Biochemist: What surface does this 68-residue minibinder cover on its target, a YlbF family regulator from Clostridia?

Target: MAKDAITMFKEAAAQLQREEAYLALEGTRKKNDEDEALQQLIGDFNLARIDLNSELSKSADKDQDKVNELNVKVNQLYNDIMANQSMAAYNEAKAELESVMNYVNAIINTAVNGGDPMTVEEPQQGGCSGSCASCSGCH

Starting binder: SPETLKEIIQEVKNVKNKEDAIEFRNKLFQYFDEQSEESGDPGKLSPEDMYLFFEAYDKIQKVIDRNQ

Predicted starting complex, target first:
């Protein structure tokens, strides 16, 4: 083997950029940027959060009814954003890439701690959202 | 910075009730509002900050929902 480990890691990272998990995520980011309905929701959310932050920054004259109303608005806009099909595809693609990165990290961590990296199995994908069947493994 | 946001996300797991979760969310809003002012486009986040913001917000909202 003529290459050192850093060179091999650079080559592996470049290969990761050509794989489906990376390309899918990049495609969803582009689709998000082109989804006009999603961009309108994000714009509305950002304006609502700025209004909320402006009210919360008042030290003596904070209007709690306005704070509550803006919290409801911000929360509703967030839910609308997450229900958007383009955003849902992004979140799914991000979870897939994170699973790949968890596997890569497990391989590297095993090696630097004296284990055999060739024996490392893919970590189970345990999202802590929704079902908690693998949440104990996340702690 | 991304490291600052990662620290914020890690602190979310220590939040146990709705009132503290709302306070932490307000700190998150303040952080992103300051970042958007530096960009010179108020009310707009960079794409990277936007996705990090939603990740943090999602974790906070799950704490709020769990404690209803």
């Amino acid at each position: 083997m003529a290459k050192d480990a850093i060179t091999m890691f650079k080559e592996a990272a470049a290969q990761l950029q050509r794989e489906e998990a990376y390309l899918a995520l990049e495609g969803t980011r582009k689709k998000n940027d082109e989804d006009e309905a999603l961009q309108q929701l994000i714009g509305d959310f950002n304006l609502a959060r700025i209004d909320l932050n402006s009210e919360l920054s008042k030290s003596a004259d904070k209007d709690q009814d306005k704070v509550n109303e803006l919290n409801v608005k911000v929360n509703q806009l967030y839910n609308d954003i997450m229900a958007n099909q383009s955003m849902a595809a992004y979140n799914e693609a991000k979870a897939e890439l994170e699973s790949v990165m968890n596997y890569v990290n497990a391989i590297i961590n095993t090696a630097v701690n004296g284990g055999d990296p060739m024996t490392v199995e893919e970590p189970q994908q345990g999202g802590c959202s929704g079902s908690c069947a693998s949440c104990s493994g996340c702690h | 910075s991304p490291e600052t946001l990662k620290e914020i996300i890690q602190e979310v797991k220590n939040v146990k009730n709705k009132e503290d979760a709302i306070e932490f969310r307000n700190k998150l809003f303040q952080y992103f509002d300051e970042q958007s002012e530096e960009s010179g486009d108020p009310g707009k986040l960079s794409p990277e900050d936007m996705y990090l913001f939603f990740e943090a917000y999602d974790k906070i909202q799950k704490v709020i929902d769990r404690n209803q």

Structural biologist: A helical face, with nonpolar residues such as the target's F45, V74, I81 and M82 among polar ones such as N46, R49 and N53. The binder meets it with its second and third helices and the loop between them. Every structure and binding outcome here is computed, not measured. Each mutant is made from the incumbent, the best design so far, and compared with it.

Biochemist: The binder's Q30, in helix 2, grazes the target's N53. Is Q30T predicted to be better, worse or a tie?

Structural biologist: Worse, with no reliable pose to inspect. Threonine branches close to the backbone, which may suit this helix poorly.

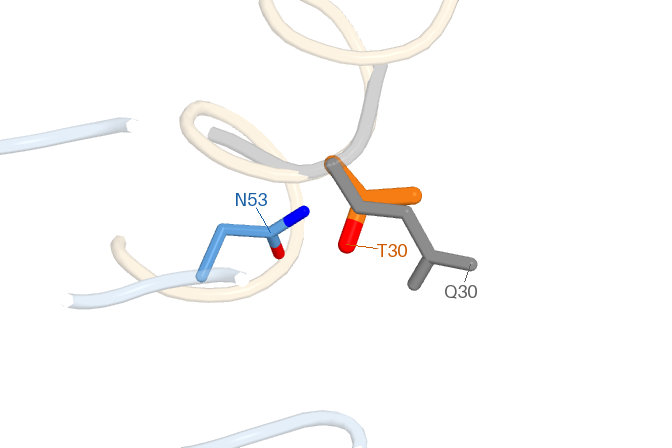
Q30T overlaid on the earlier pose near the target's N53, with the old side chain gray, the new one orange and target residues blue. Here and below, any dashes link polar atoms that lie close in one sampled model; some don't hold up in repeat predictions, and the text doesn't count them.

Biochemist: The binder's loop residue G43 hydrogen-bonds through its backbone to the target's N46. Is predicted binding up, down or flat after G43I?

Structural biologist: Down. The placement becomes uncertain, perhaps because a bulky, branched hydrophobe is awkward in this loop.

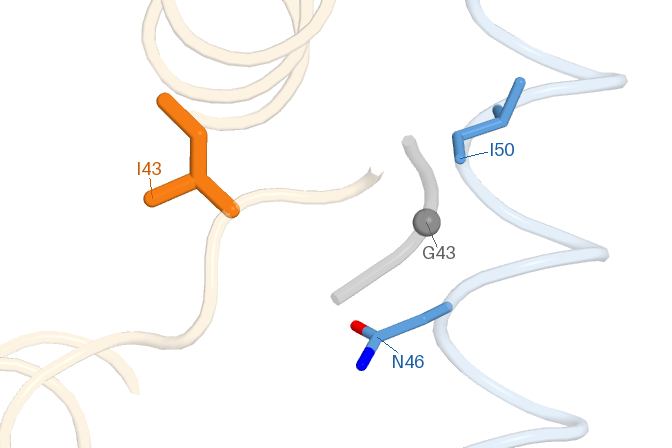
G43I overlaid on the earlier pose, beside the target's N46 and I50.

Biochemist: In binder helix 3, Y51 rests against the target's R29, M87 and Y90 and hydrogen-bonds to N32, while F53 lies against the target's F45 and R49. Should I expect Y51F with F53V to boost binding?

Structural biologist: No, expect a steep decline. No dependable pose emerges. One mutation removes a hydrogen-bonding hydroxyl and the other shortens a packing side chain, but their effects cannot be separated.

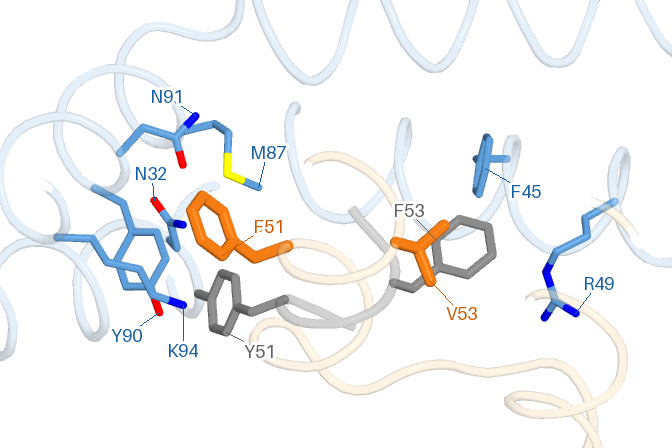
Y51F and F53V among target residues including N32, F45, R49 and Y90.

Biochemist: How does F53M alone, at that contact with the target's F45 and R49, rank against the incumbent?

Structural biologist: Far above it in predicted binding, so it takes over. Methionine keeps both partners, and the binder's F29 now also reaches the target's F45. A flexible nonpolar chain probably fits here more easily than a rigid ring.

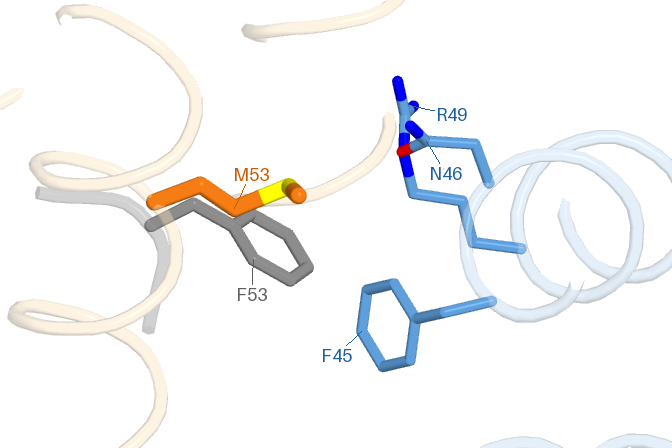
F53M with the target's F45, N46 and R49.

Biochemist: Back to the binder's Q30 and its glancing contact with the target's N53. How would you describe the impact of Q30S?

Structural biologist: Negligible, the prediction suggests, so Q30 stays. Serine hydrogen-bonds to N53, but such a bond may merely replace one to water. Its tolerance fits the idea that threonine's branching was the trouble.

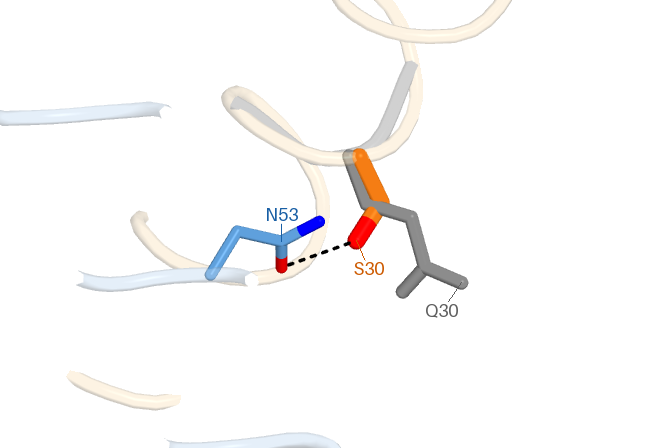
Q30S beside the target's N53.

Biochemist: The binder's G43 now brushes the target's N46, R49 and I50. Its E55, in helix 3, forms a salt bridge with the target's K94 but sits near the like-charged E98. Is binding gained or reduced with G43A plus E55I?

Structural biologist: Sharply reduced in the prediction, and no pose is trustworthy. The loop change, a hydrophobe among charges, or both could be responsible.

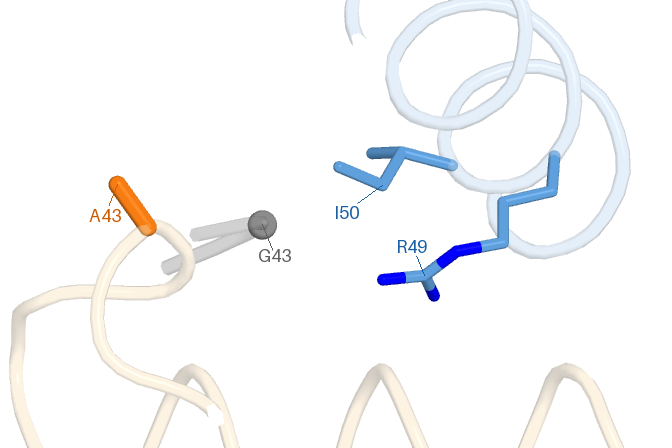
G43A overlaid on the earlier pose, near the target's R49 and I50.

Biochemist: Take E55Q alone, between the target's K94 and E98. Better, worse or a tie?

Structural biologist: A predicted tie, and E55 remains. Glutamine makes no lasting target contact, so losing an attraction and a repulsion together may roughly cancel out.

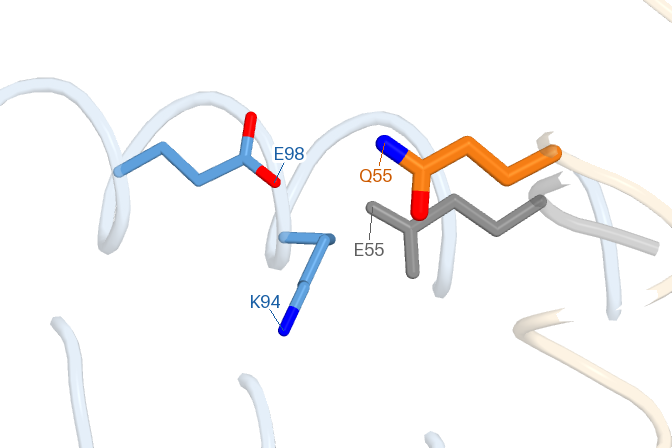
E55Q with the target's K94 and E98.

Biochemist: The binder's N26, in helix 2, lies against the target's L56, while D65, in helix 3, has no stable partner. Up, down or flat after N26V with D65K?

Structural biologist: Up, by prediction, and both join the incumbent. V26 keeps L56 and adds a backbone hydrogen bond to the target's N53, while K65 makes no stable contact. The binder's F29 trades the target's L52 and V74 for N53, its D58 settles against the target's Y78, and its D33 loses a hydrogen bond to N53. Valine plausibly suits a leucine neighbor, but neither mutation can be credited alone.

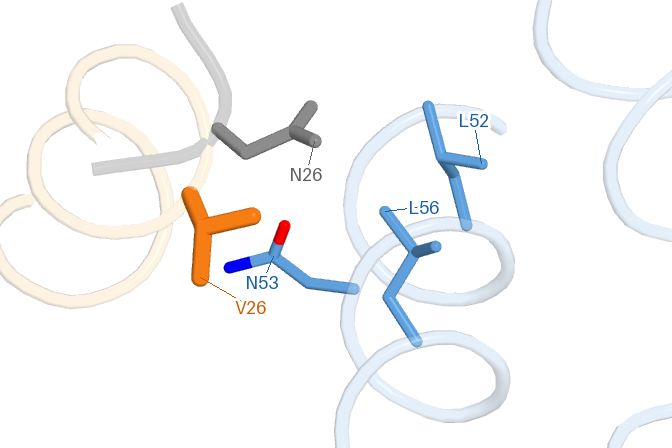
N26V with the target's L52, N53 and L56.

Biochemist: The binder's Y57, in helix 3, nestles against the target's F45, V74 and Y78. Should I expect a boost from Y57R?

Structural biologist: No, expect a large drop. The binder adopts a different pose, with arginine against the target's L47 and salt-bridged to its D51. The original nonpolar patch presumably accommodates a ring much better than a charge.

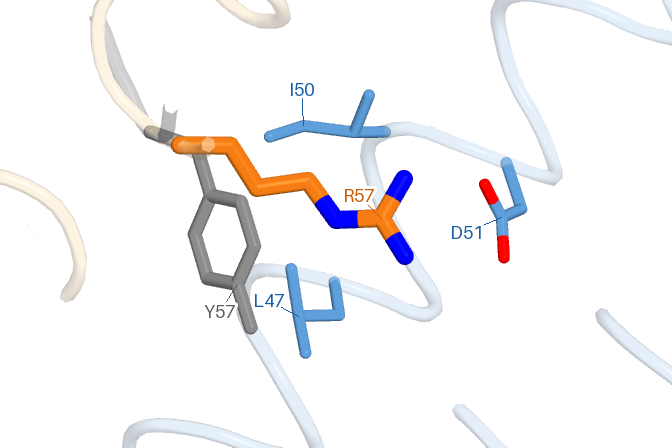
Y57R with the target's L47, I50 and D51, the old binder overlaid on the mutant's pose.

Biochemist: In helix 2, the binder's F29 presses on the target's R49 and N53. Where does F29Y rank?

Structural biologist: Far below the incumbent, as modelled. Tyrosine contacts the target's R49 and L52, while the binder loses V26's backbone bond to N53 and D58's packing against Y78. The added hydroxyl may lack room and nudge the binder out of place.

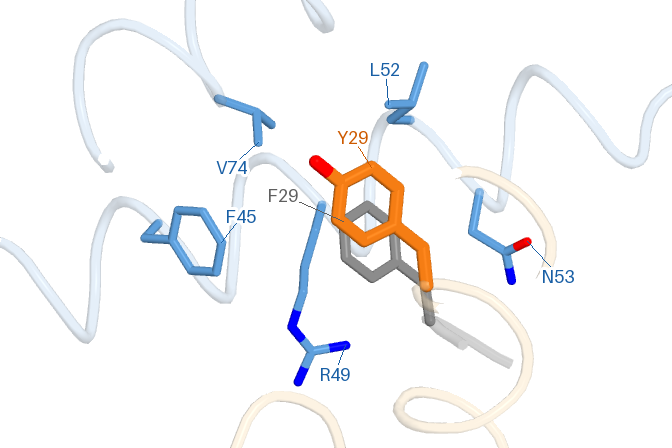
F29Y amid the target's F45, R49, L52, N53 and V74.

Biochemist: The binder's V26 touches the target's L56 and bonds through its backbone to N53. What is the impact of V26F?

Structural biologist: Most likely negligible, so valine stays. Phenylalanine keeps those contacts and also leans on N53. There seems to be room for a ring, but little reward.

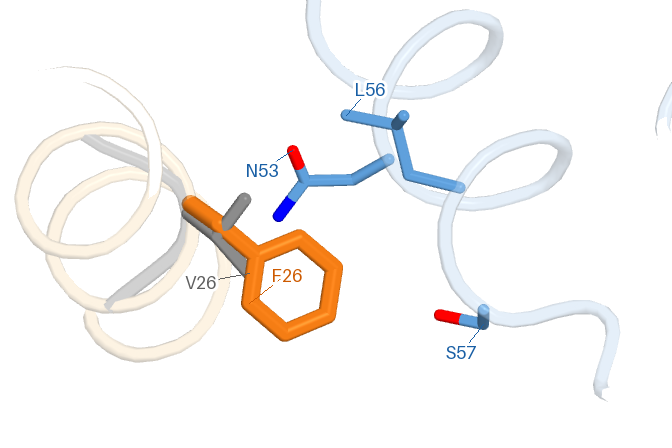
V26F with the target's N53, L56 and S57.

Biochemist: The binder's F54, in helix 3, sits among the target's I42, F45, Y78, I81, M82 and M87. Is binding gained or reduced with F54Y?

Structural biologist: Greatly reduced, the prediction says. Tyrosine loses I42 and M87, and the binder's Y51 and Y57 slip off the target's R29 and F45, respectively. Burying a hydroxyl in this greasy pocket is probably costly.

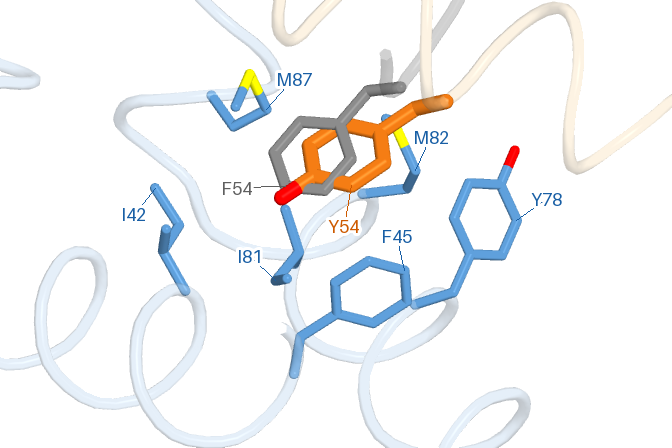
F54Y among the target's I42, F45, Y78, I81, M82 and M87.

Biochemist: The binder's F29 meets the target's R49 and N53, and its Y51 meets the target's R29, N32, M87 and Y90. Better, worse or a tie for F29A with Y51D?

Structural biologist: Predicted to be far worse, with no convincing pose. Removing both rings likely strips away much packing, though I cannot apportion the loss.

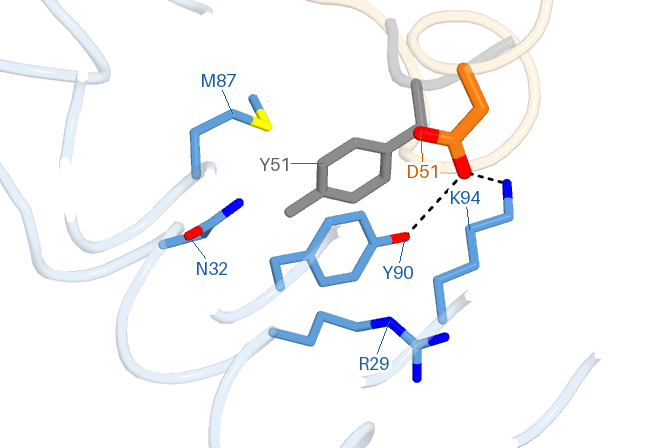
Y51D with the target's R29, N32, M87, Y90 and K94.

Biochemist: The binder's M50, in helix 3, packs against the target's I42. Up, down or flat after M50S?

Structural biologist: Computed binding goes up, and this becomes the incumbent. Serine only skims I42, so the contacts do not explain the gain. Methionine may have been crowding this spot.

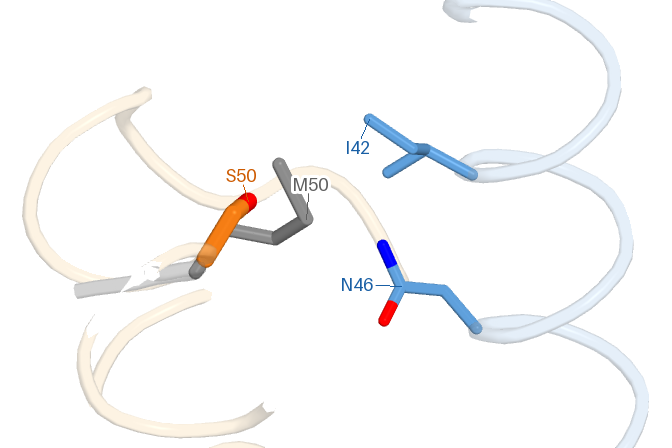
M50S near the target's I42 and N46.

Biochemist: The binder's loop residue L45 lightly touches the target's N46 and R49. Should I expect L45F to boost binding?

Structural biologist: No, expect a major decline. The ring packs against both, and the binder's E48 gains a salt bridge to the target's R29, but the binder's G43 loses its backbone bond to N46. The extra bulk may displace the loop.

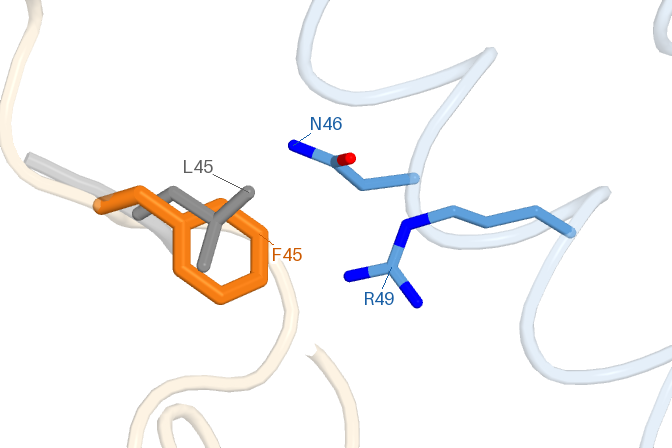
L45F with the target's N46 and R49.

Biochemist: The binder's G43 makes that backbone bond to the target's N46 in the incumbent. How does G43D rank?

Structural biologist: Level with it in the prediction, so glycine stays. Aspartate barely reaches N46, which suggests that neither glycine nor that bond is indispensable. Lost bonding alone therefore may not explain L45F.

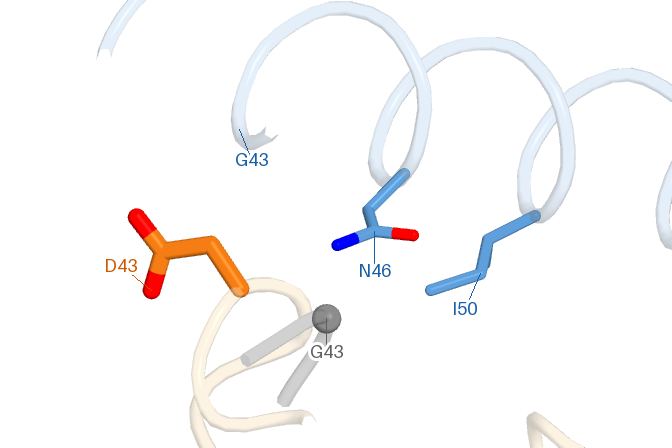
The binder's G43D near the target's own G43, N46 and I50.

Biochemist: The binder's D58, in helix 3, both hydrogen-bonds to and rests on the target's Y78. What is the impact of D58G?

Structural biologist: Probably negligible, and D58 is kept. Glycine hardly touches Y78, but new contacts may compensate: the binder's F29 packs against the target's F45, its E48 pairs with the target's R29, and its Q61 hydrogen-bonds to the target's N75.

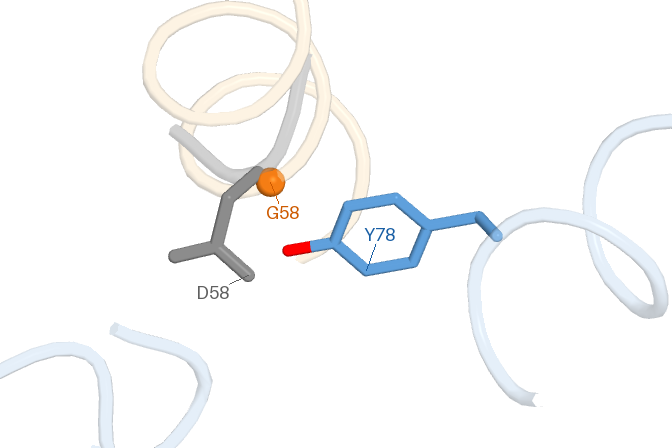
D58G beside the target's Y78.

Biochemist: The binder's E48, in helix 3, has no persistent target contact in the incumbent. Is binding gained or reduced with E48D?

Structural biologist: Neither; it is predicted to be about unchanged, so E48 stays. Aspartate keeps the charge and likewise finds no steady partner.

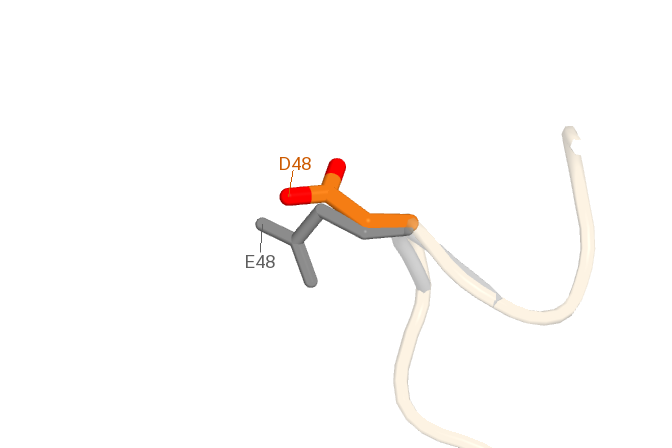
E48D, with no target residue close enough to be drawn.

Biochemist: Which design comes out best overall?

Structural biologist: The one carrying N26V, M50S, F53M and D65K. It has a confidently modelled interface and is predicted to bind far better than the starting design.

Final binder: SPETLKEIIQEVKNVKNKEDAIEFRVKLFQYFDEQSEESGDPGKLSPEDSYLMFEAYDKIQKVIKRNQ

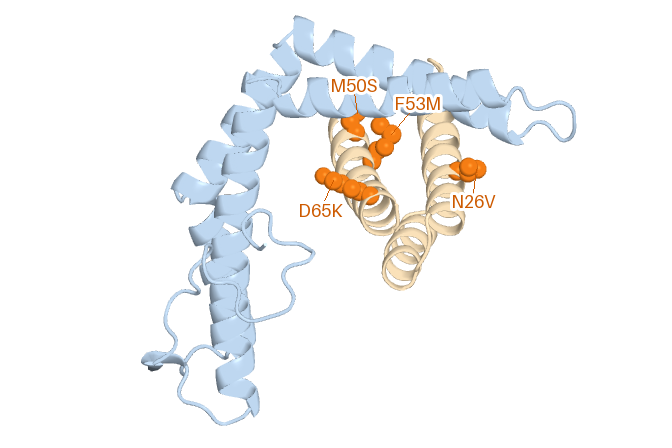
The final complex, with the target pale blue, the binder pale orange and side chains that differ from the start as orange spheres.

Biochemist: So what does this target want from a binder?

Structural biologist: The predictions favor a closely fitted nonpolar core. On the binder, that means F54 in the pocket lined by the target's I42, F45, Y78, I81, M82 and M87, Y57 against the target's F45, V74 and Y78, and F29 against its R49 and N53. Flexible methionine is preferred to phenylalanine at binder position 53, and small serine to methionine at 50. The binder's Y51 is worth keeping against the target's R29, N32, M87 and Y90, although it was only changed alongside other mutations.

Around that core, the binder's R25 hydrogen-bonds to the target's N71 and its D33 pairs with the target's R49, though neither was varied. Binder position 26 accepts valine or phenylalanine, and 48, 55 and 58 each tolerate the single substitution tried alone.

The predictions argue against adding a hydroxyl to the binder's rings at 29 or 54, putting arginine at 57 or threonine at 30, and loading the loop with bulky hydrophobes at 43 or 45.